A helical minibinder against a bacterial winged helix-turn-helix regulator

The starting design was a 67-residue helical minibinder that lay across the helices and strands of its target, a bacterial winged helix-turn-helix transcriptional regulator. All structures and binding effects described here were model predictions, and experiments might show something different.

Target sequence: MSGNVLNDKTLELIAERFRLLGDPVRLRLLQTLEAGELSVADLVAATGAAQASVSKHLQLLLRGGLVQRRRQGMFVYYSVADGRVFELCDVVCGSLTAYLERELEQLGGHAGGDGEGRTPGHHDQGNG

Starting binder sequence: MSEEVRAALERLRAAMEERGINPEPFASEIAAFGRFLEEMFGDEVEEMDPEDLFDEFLNFRELNFGQ

In silico complex, binder last:
Amino acid sequence: MSGNVLNDKTLELIAERFRLLGDPVRLRLLQTLEAGELSVADLVAATGAAQASVSKHLQLLLRGGLVQRRRQGMFVYYSVADGRVFELCDVVCGSLTAYLERELEQLGGHAGGDGEGRTPGHHDQGNG
Amino acid sequence: MSEEVRAALERLRAAMEERGINPEPFASEIAAFGRFLEEMFGDEVEEMDPEDLFDEFLNFRELNFGQ
Repeated sequence: MSGNVLNDKTLELIAERFRLLGDPVRLRLLQTLEAGELSVADLVAATGAAQASVSKHLQLLLRGGLVQRRRQGMFVYYSVADGRVFELCDVVCGSLTAYLERELEQLGGHAGGDGEGRTPGHHDQGNG
Repeated sequence: MSEEVRAALERLRAAMEERGINPEPFASEIAAFGRFLEEMFGDEVEEMDPEDLFDEFLNFRELNFGQ
């Protein structure tokens, strides 16, 4: 139940937010940051992305308000600015999981159950 | 090196000086950072304010010089 029609300005802001999330490296950076703040070196190690790529993605996330930073001495630490981003990702992950499970059933071709009876009740909430 | 990157490095040096950090000992690191900025940001470097440049320099140092 959406409830409300969004004006053009709000739709543009929402689209921009989704563009920020529309990159696997940025999603991995956010996922890595979920447990707490990390330095750039930690983020490079966790993502496996080139250092130039990590730096540019962090700048985008900073400007978009999904990440914040704190300087301590000659080091910079990054953290998630708005934890609601993970709620959004959980919803998308759950939807993707359901789609993939349906695709696997179709590839099996021999599954005894109809897809309807296989709503996985999947506790996708236990893992994104 | 582009003029945009050269101007950004001057902004970086100024930001270091405002924090009481002499840029001279970091000259080689700043030069390497300039090549990184050109490769990574190109013209977008014009949009980086001095505080962003300083923090990106610190990140670059951590990754490339272990500092």

The binder's fourth helix supplied most of the interface. Its acidic residues Glu51, Asp52 and Asp55 faced the target's Arg69 and Arg71, while Leu58, Asn59, Glu62 and Leu63 followed the target surface from Met74 and Val76 to Val40 and Ala41. The second and third helices met the target's helical stretch from Ala52 to Arg63. Each variant carried one substitution in the parent sequence, meaning the best design up to that point.

The Leu58Asp variant was predicted to bind the target worse and was dropped. In the fourth helix, Leu58 had rested against the target's Arg71, Met74 and Val76. With aspartate, the binder could not be placed reliably. A short, charged side chain probably suited this largely nonpolar patch poorly, despite the nearby arginine.

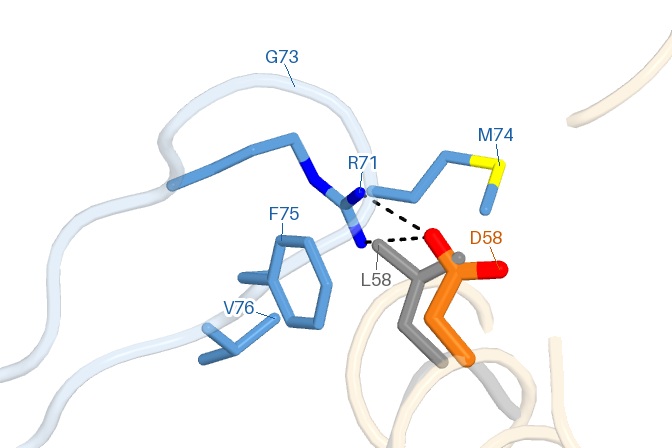
Leu58Asp near target Arg71, Met74 and Val76, with the old side chain in gray, the new one in orange and target residues in blue. Here and below, any dashes link polar atoms that lie close in one sampled model; the text follows the consensus of the predictions, so the two can differ.

With Asn59Arg in place, the binder was predicted to fall far short of the parent sequence. The neighboring Asn59 had fitted against the target's Val40 and Tyr78 and hydrogen-bonded to the tyrosine. No dependable binding arrangement emerged for arginine, which may have been too long for a site that accommodated a compact, neutral amide.

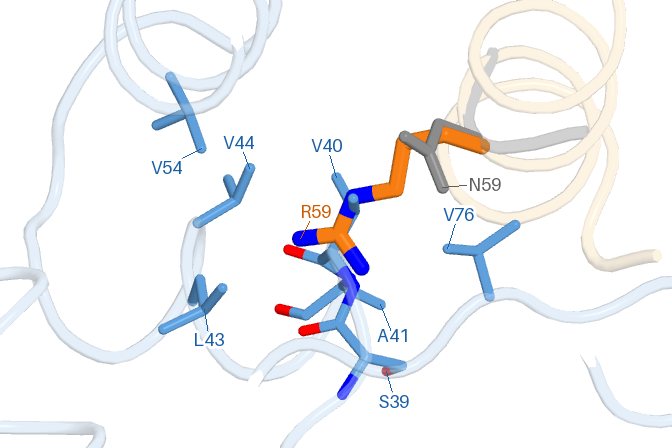
Asn59Arg laid onto the earlier design's pose, near target Val40, Ala41 and Val76.

Predicted binding with Leu63Lys worsened sharply. Toward the end of the fourth helix, Leu63 had nestled among the target's Val40, Ala41, Val44 and Gln51. The lysine variant's position on the target was uncertain, plausibly because burying a charge among mostly nonpolar groups is costly.

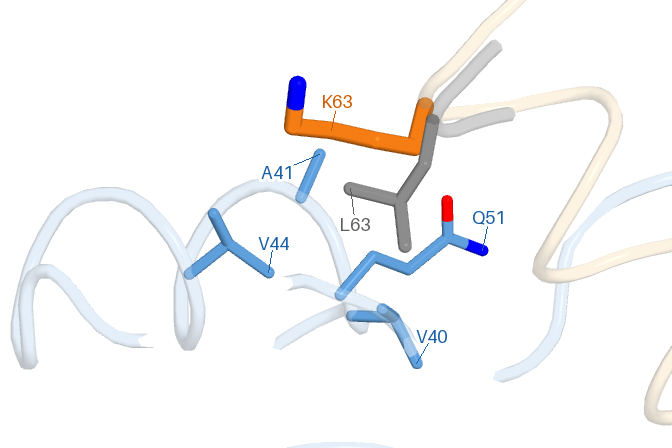
Leu63Lys beside target Val40, Ala41, Val44 and Gln51.

The Met48Tyr variant was predicted to bind far better and became the parent sequence. Met48, in the loop before the fourth helix, had only grazed the target's Arg63. Tyrosine instead lay against the target's Gln59, and the binder's Asp52 gained a hydrogen bond to that same glutamine. The broad, rigid ring seemed to turn a loosely engaged loop into a useful part of the interface.

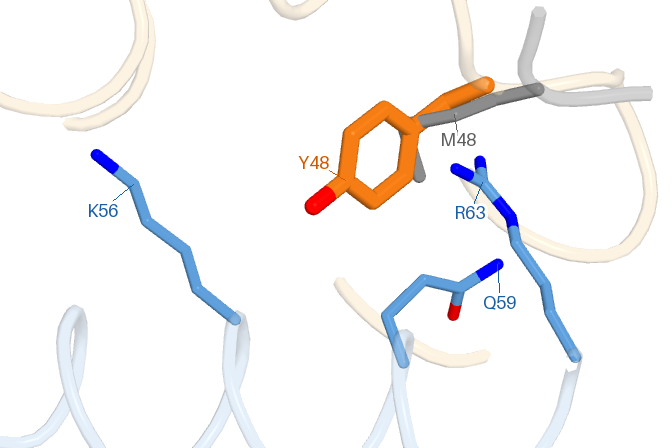
Met48Tyr with target Lys56, Gln59 and Arg63.

With Arg61Trp in place, the binder was expected to perform far below the new parent sequence. Arg61, in the fourth helix, had brushed the target's Met74, and tryptophan found no lasting contact. Elsewhere, the binder's Glu56 engaged target Gln59 and Leu58 met target Arg71. However, Phe26 left target Met74, and the hydrogen bonds from Asp52 to target Gln59 and from Glu62 to the target's Ala41 backbone disappeared. The effects thus reached well beyond the substituted position.

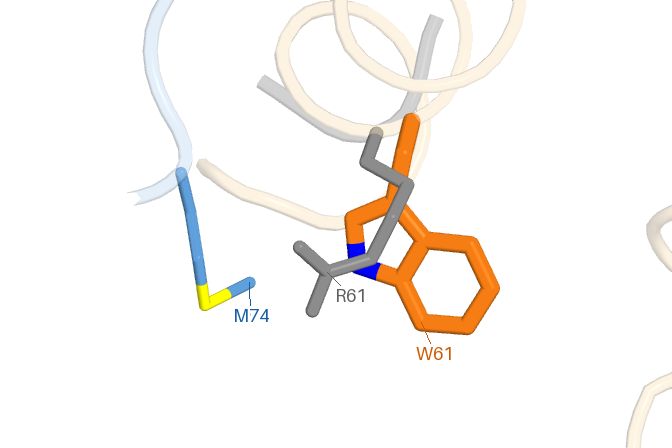
Arg61Trp near target Met74.

Computed binding with Leu58Val deteriorated greatly. In this parent sequence, Leu58 covered the target's Met74 and Val76, whereas the valine variant could not be positioned with confidence. Valine is nonpolar but shorter than leucine, and less favorable in a helix. Together with the aspartate result, this suggested that the site needed leucine's reach and shape as well as its hydrophobicity.

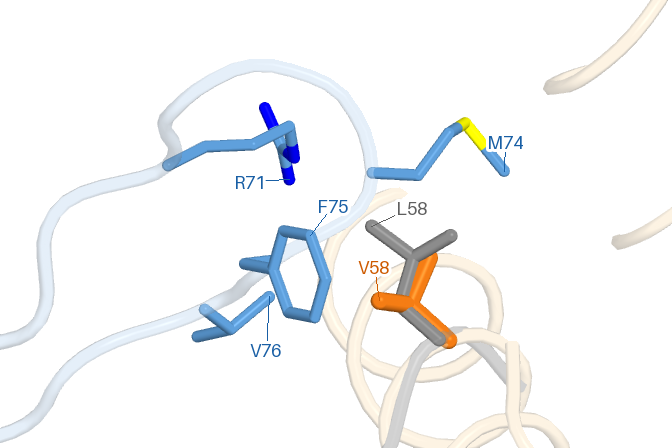
Leu58Val beside target Arg71, Met74, Phe75 and Val76.

The Glu62Tyr variant was predicted to bind far worse and was set aside. From the fourth helix, Glu62 had hydrogen-bonded to the target's Ser39 and the backbone of Ala41, while lying against Ala41 and Phe75. Tyrosine kept the surface contact but lost the hydrogen bonds, and a new contact between binder Leu58 and target Arg71 did not compensate. The carboxylate's ability to accept hydrogen bonds was probably what mattered.

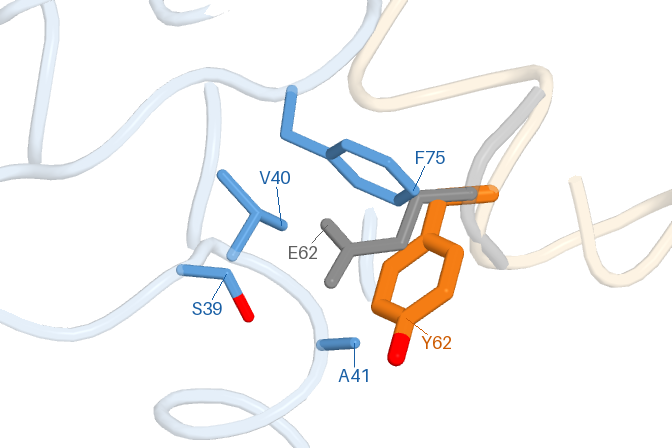
Glu62Tyr with target Ser39, Ala41 and Phe75.

With Phe36Tyr in place, the binder outperformed the parent sequence in the predictions, and the substitution was kept. Both rings, projecting from the second helix, rested on the target's Gln51 and Ala52. The added hydroxyl may have suited the partly polar surroundings, but the unchanged contacts did not explain the gain.

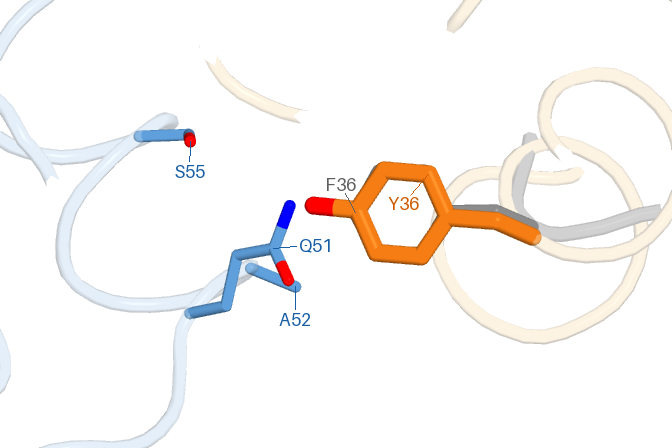
Phe36Tyr beside target Gln51, Ala52 and Ser55.

Modelled binding with Glu44Arg worsened substantially. Glu44, in the third helix, had formed a salt bridge with the target's Lys56, whereas arginine held no stable contact. The binder's Met40 and Phe41 also lost their hold on Lys56, and Glu47 lost a backbone hydrogen bond with target Arg63. Reversing the charge probably replaced attraction with repulsion and loosened this whole edge.

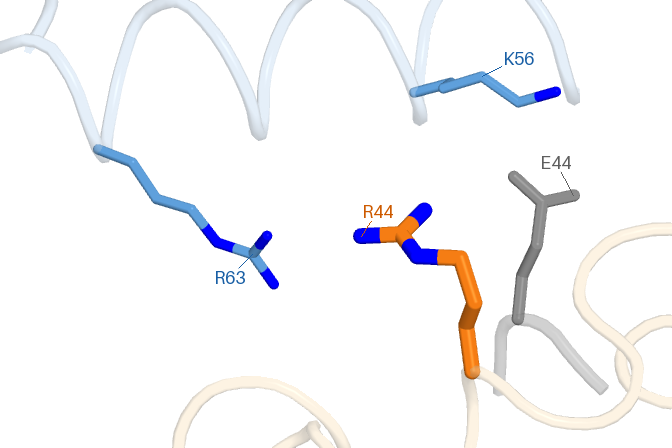
Glu44Arg near target Lys56 and Arg63.

The Arg61Asn variant was computed to bind far worse and was discarded. The arginine's faint contact with target Met74 vanished, with no other change in contacts to account for so large a loss. Since both a bulky ring and a small amide had fared badly here, Arg61 may have contributed through its charge or by supporting the binder's own structure.

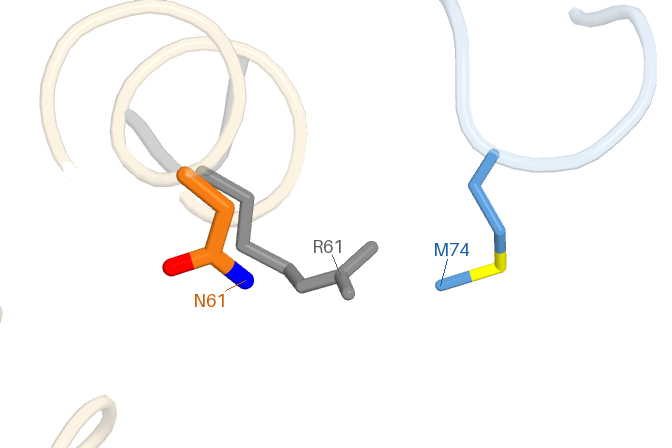
Arg61Asn near target Met74.

With Glu51Met in place, the binder was predicted to roughly match the parent sequence, which was retained. Early in the fourth helix, Glu51 had made a salt bridge with the target's Arg71, while methionine only skimmed Arg69 and Arg71. That bridge appeared dispensable, perhaps because the binder's Asp55 also paired with these arginines.

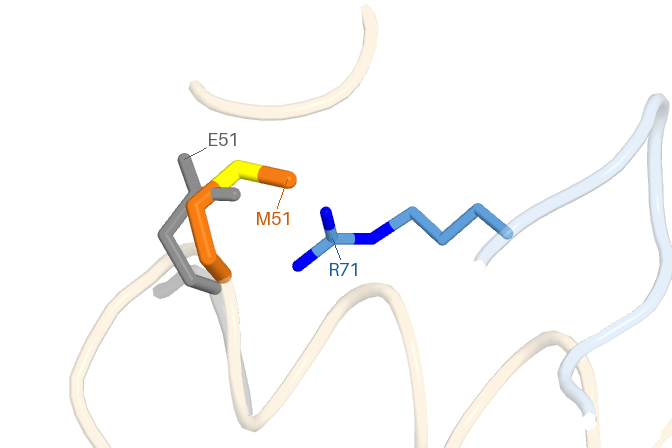
Glu51Met beside target Arg71.

Predicted binding with Leu63Val improved, and this variant became the parent sequence. Valine kept leucine's contacts with the target's Val40, Ala41 and Gln51 but no longer reached Val44. The gain therefore did not come from additional partners. Given the earlier lysine result, a compact nonpolar group may simply have fitted this spot more comfortably.

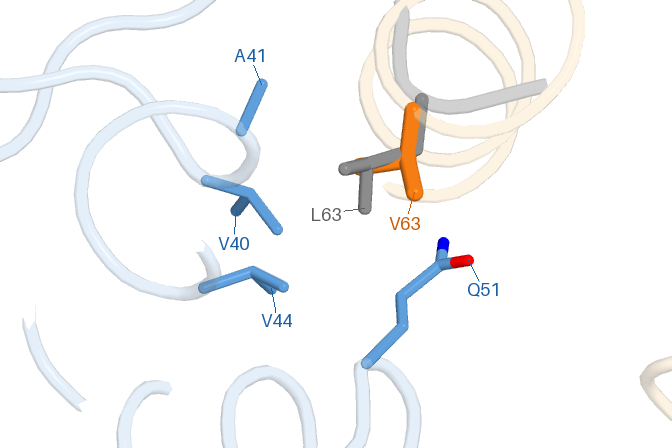
Leu63Val among target Val40, Ala41, Val44 and Gln51.

The Tyr36Asp variant was expected to bind far worse and was dropped. Where the tyrosine had covered the target's Gln51 and Ala52, aspartate made only glancing contact with Gln51. The binder's Asn64 also lost its hydrogen bond to that glutamine. A small, charged group apparently could not replace the ring's broad surface.

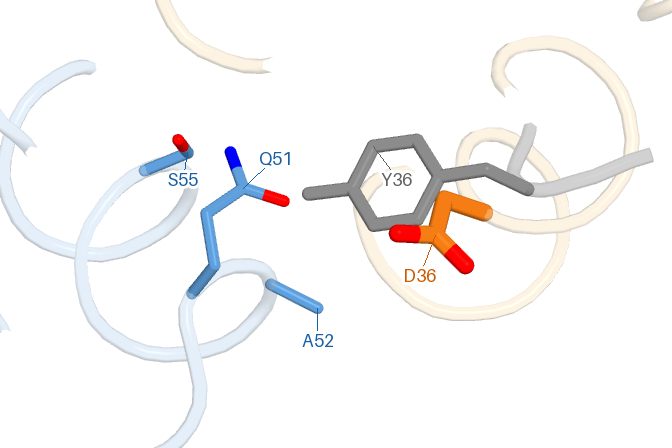
Tyr36Asp near target Gln51, Ala52 and Ser55.

With Tyr36Val in place, the binder's predicted performance fell far below that of the parent sequence. Valine gave up the contacts with target Gln51 and Ala52 and made no persistent new ones. Across phenylalanine, tyrosine, aspartate and valine, the simplest reading was that this position needed the size and reach of an aromatic ring.

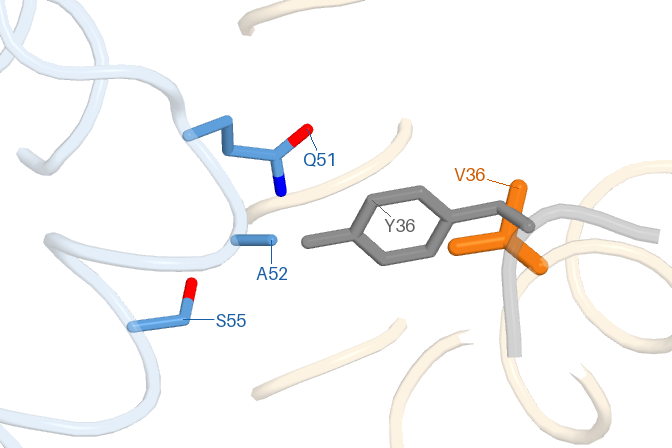
Tyr36Val near target Gln51, Ala52 and Ser55.

Computed binding with Asp52Glu held about level, and the parent sequence stayed unchanged. From the fourth helix, Asp52 had hydrogen-bonded to the target's Gln59 and formed a salt bridge with Arg69. The longer glutamate kept the hydrogen bond and leaned against Gln59, but paired with target Arg63 instead. The binder's Glu47 lost its own bridge to Arg63, while Glu51 gained a backbone hydrogen bond with target Arg71. These exchanges seemed to cancel out.

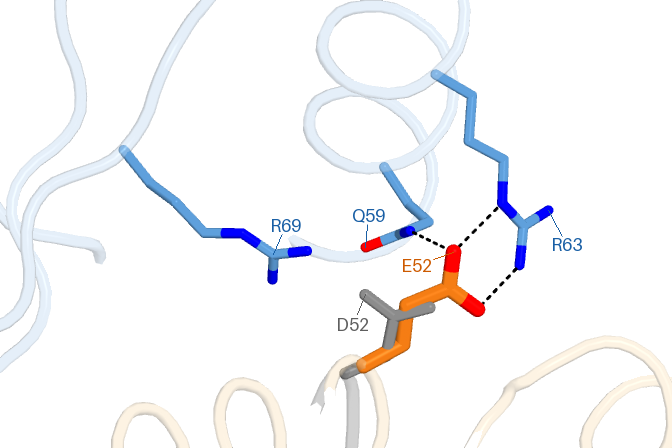
Asp52Glu with target Gln59, Arg63 and Arg69.

The Tyr48Phe variant was predicted to bind worse and was not kept. Without the hydroxyl, the ring in the binder's loop scarcely met the target's Gln59. The hydrogen bond from binder Asp52 to Gln59 and the salt bridge from binder Glu47 to target Arg63 were also lost. Since neither methionine nor phenylalanine matched tyrosine, the hydroxyl probably helped seat the ring among these polar groups, although no hydrogen bond from it to the target was seen.

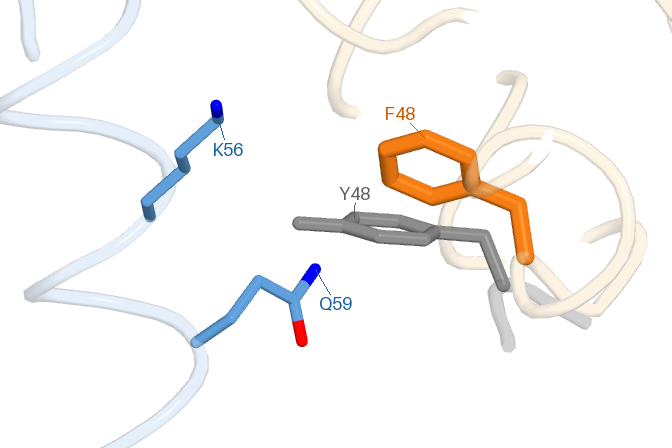
Tyr48Phe beside target Lys56 and Gln59.

The best design overall combined Met48Tyr, Phe36Tyr and Leu63Val. It was predicted to bind far better than the starting design, and its interface was modelled with confidence.

Final binder sequence: MSEEVRAALERLRAAMEERGINPEPFASEIAAFGRYLEEMFGDEVEEYDPEDLFDEFLNFREVNFGQ

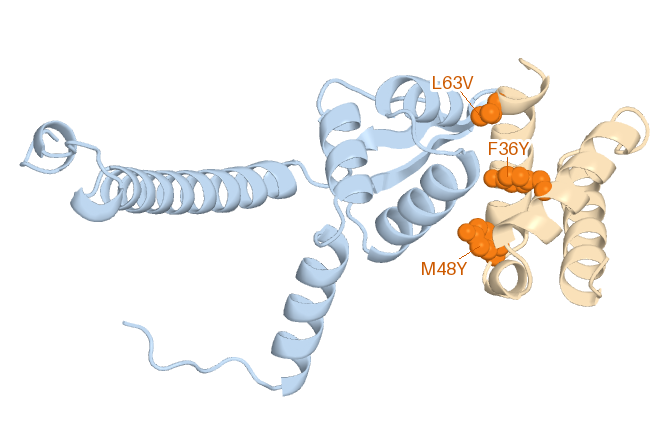
The final complex, with the target in pale blue, the binder in pale orange and side chains that differ from the start as orange spheres.

Against this target, the predictions favored a fourth helix with closely fitted side chains: leucine at binder position 58 over target Met74 and Val76, a compact amide at 59 by target Tyr78, a carboxylate at 62 for target Ser39 and the Ala41 backbone, and a small nonpolar residue at 63 against target Val40 and Ala41. They also favored tyrosines at 36, over target Gln51 and Ala52, and at 48, against target Gln59. An acidic residue at 44 complemented target Lys56, and arginine was preferred at 61 despite its sparse contacts. Position 51 tolerated methionine, and 52 accepted either acid. The changes to avoid, according to the predictions, were positive charge at 44, 59 or 63, shorter side chains at 36 or 58, replacement of Arg61, and loss of the polar groups at 48 or 62.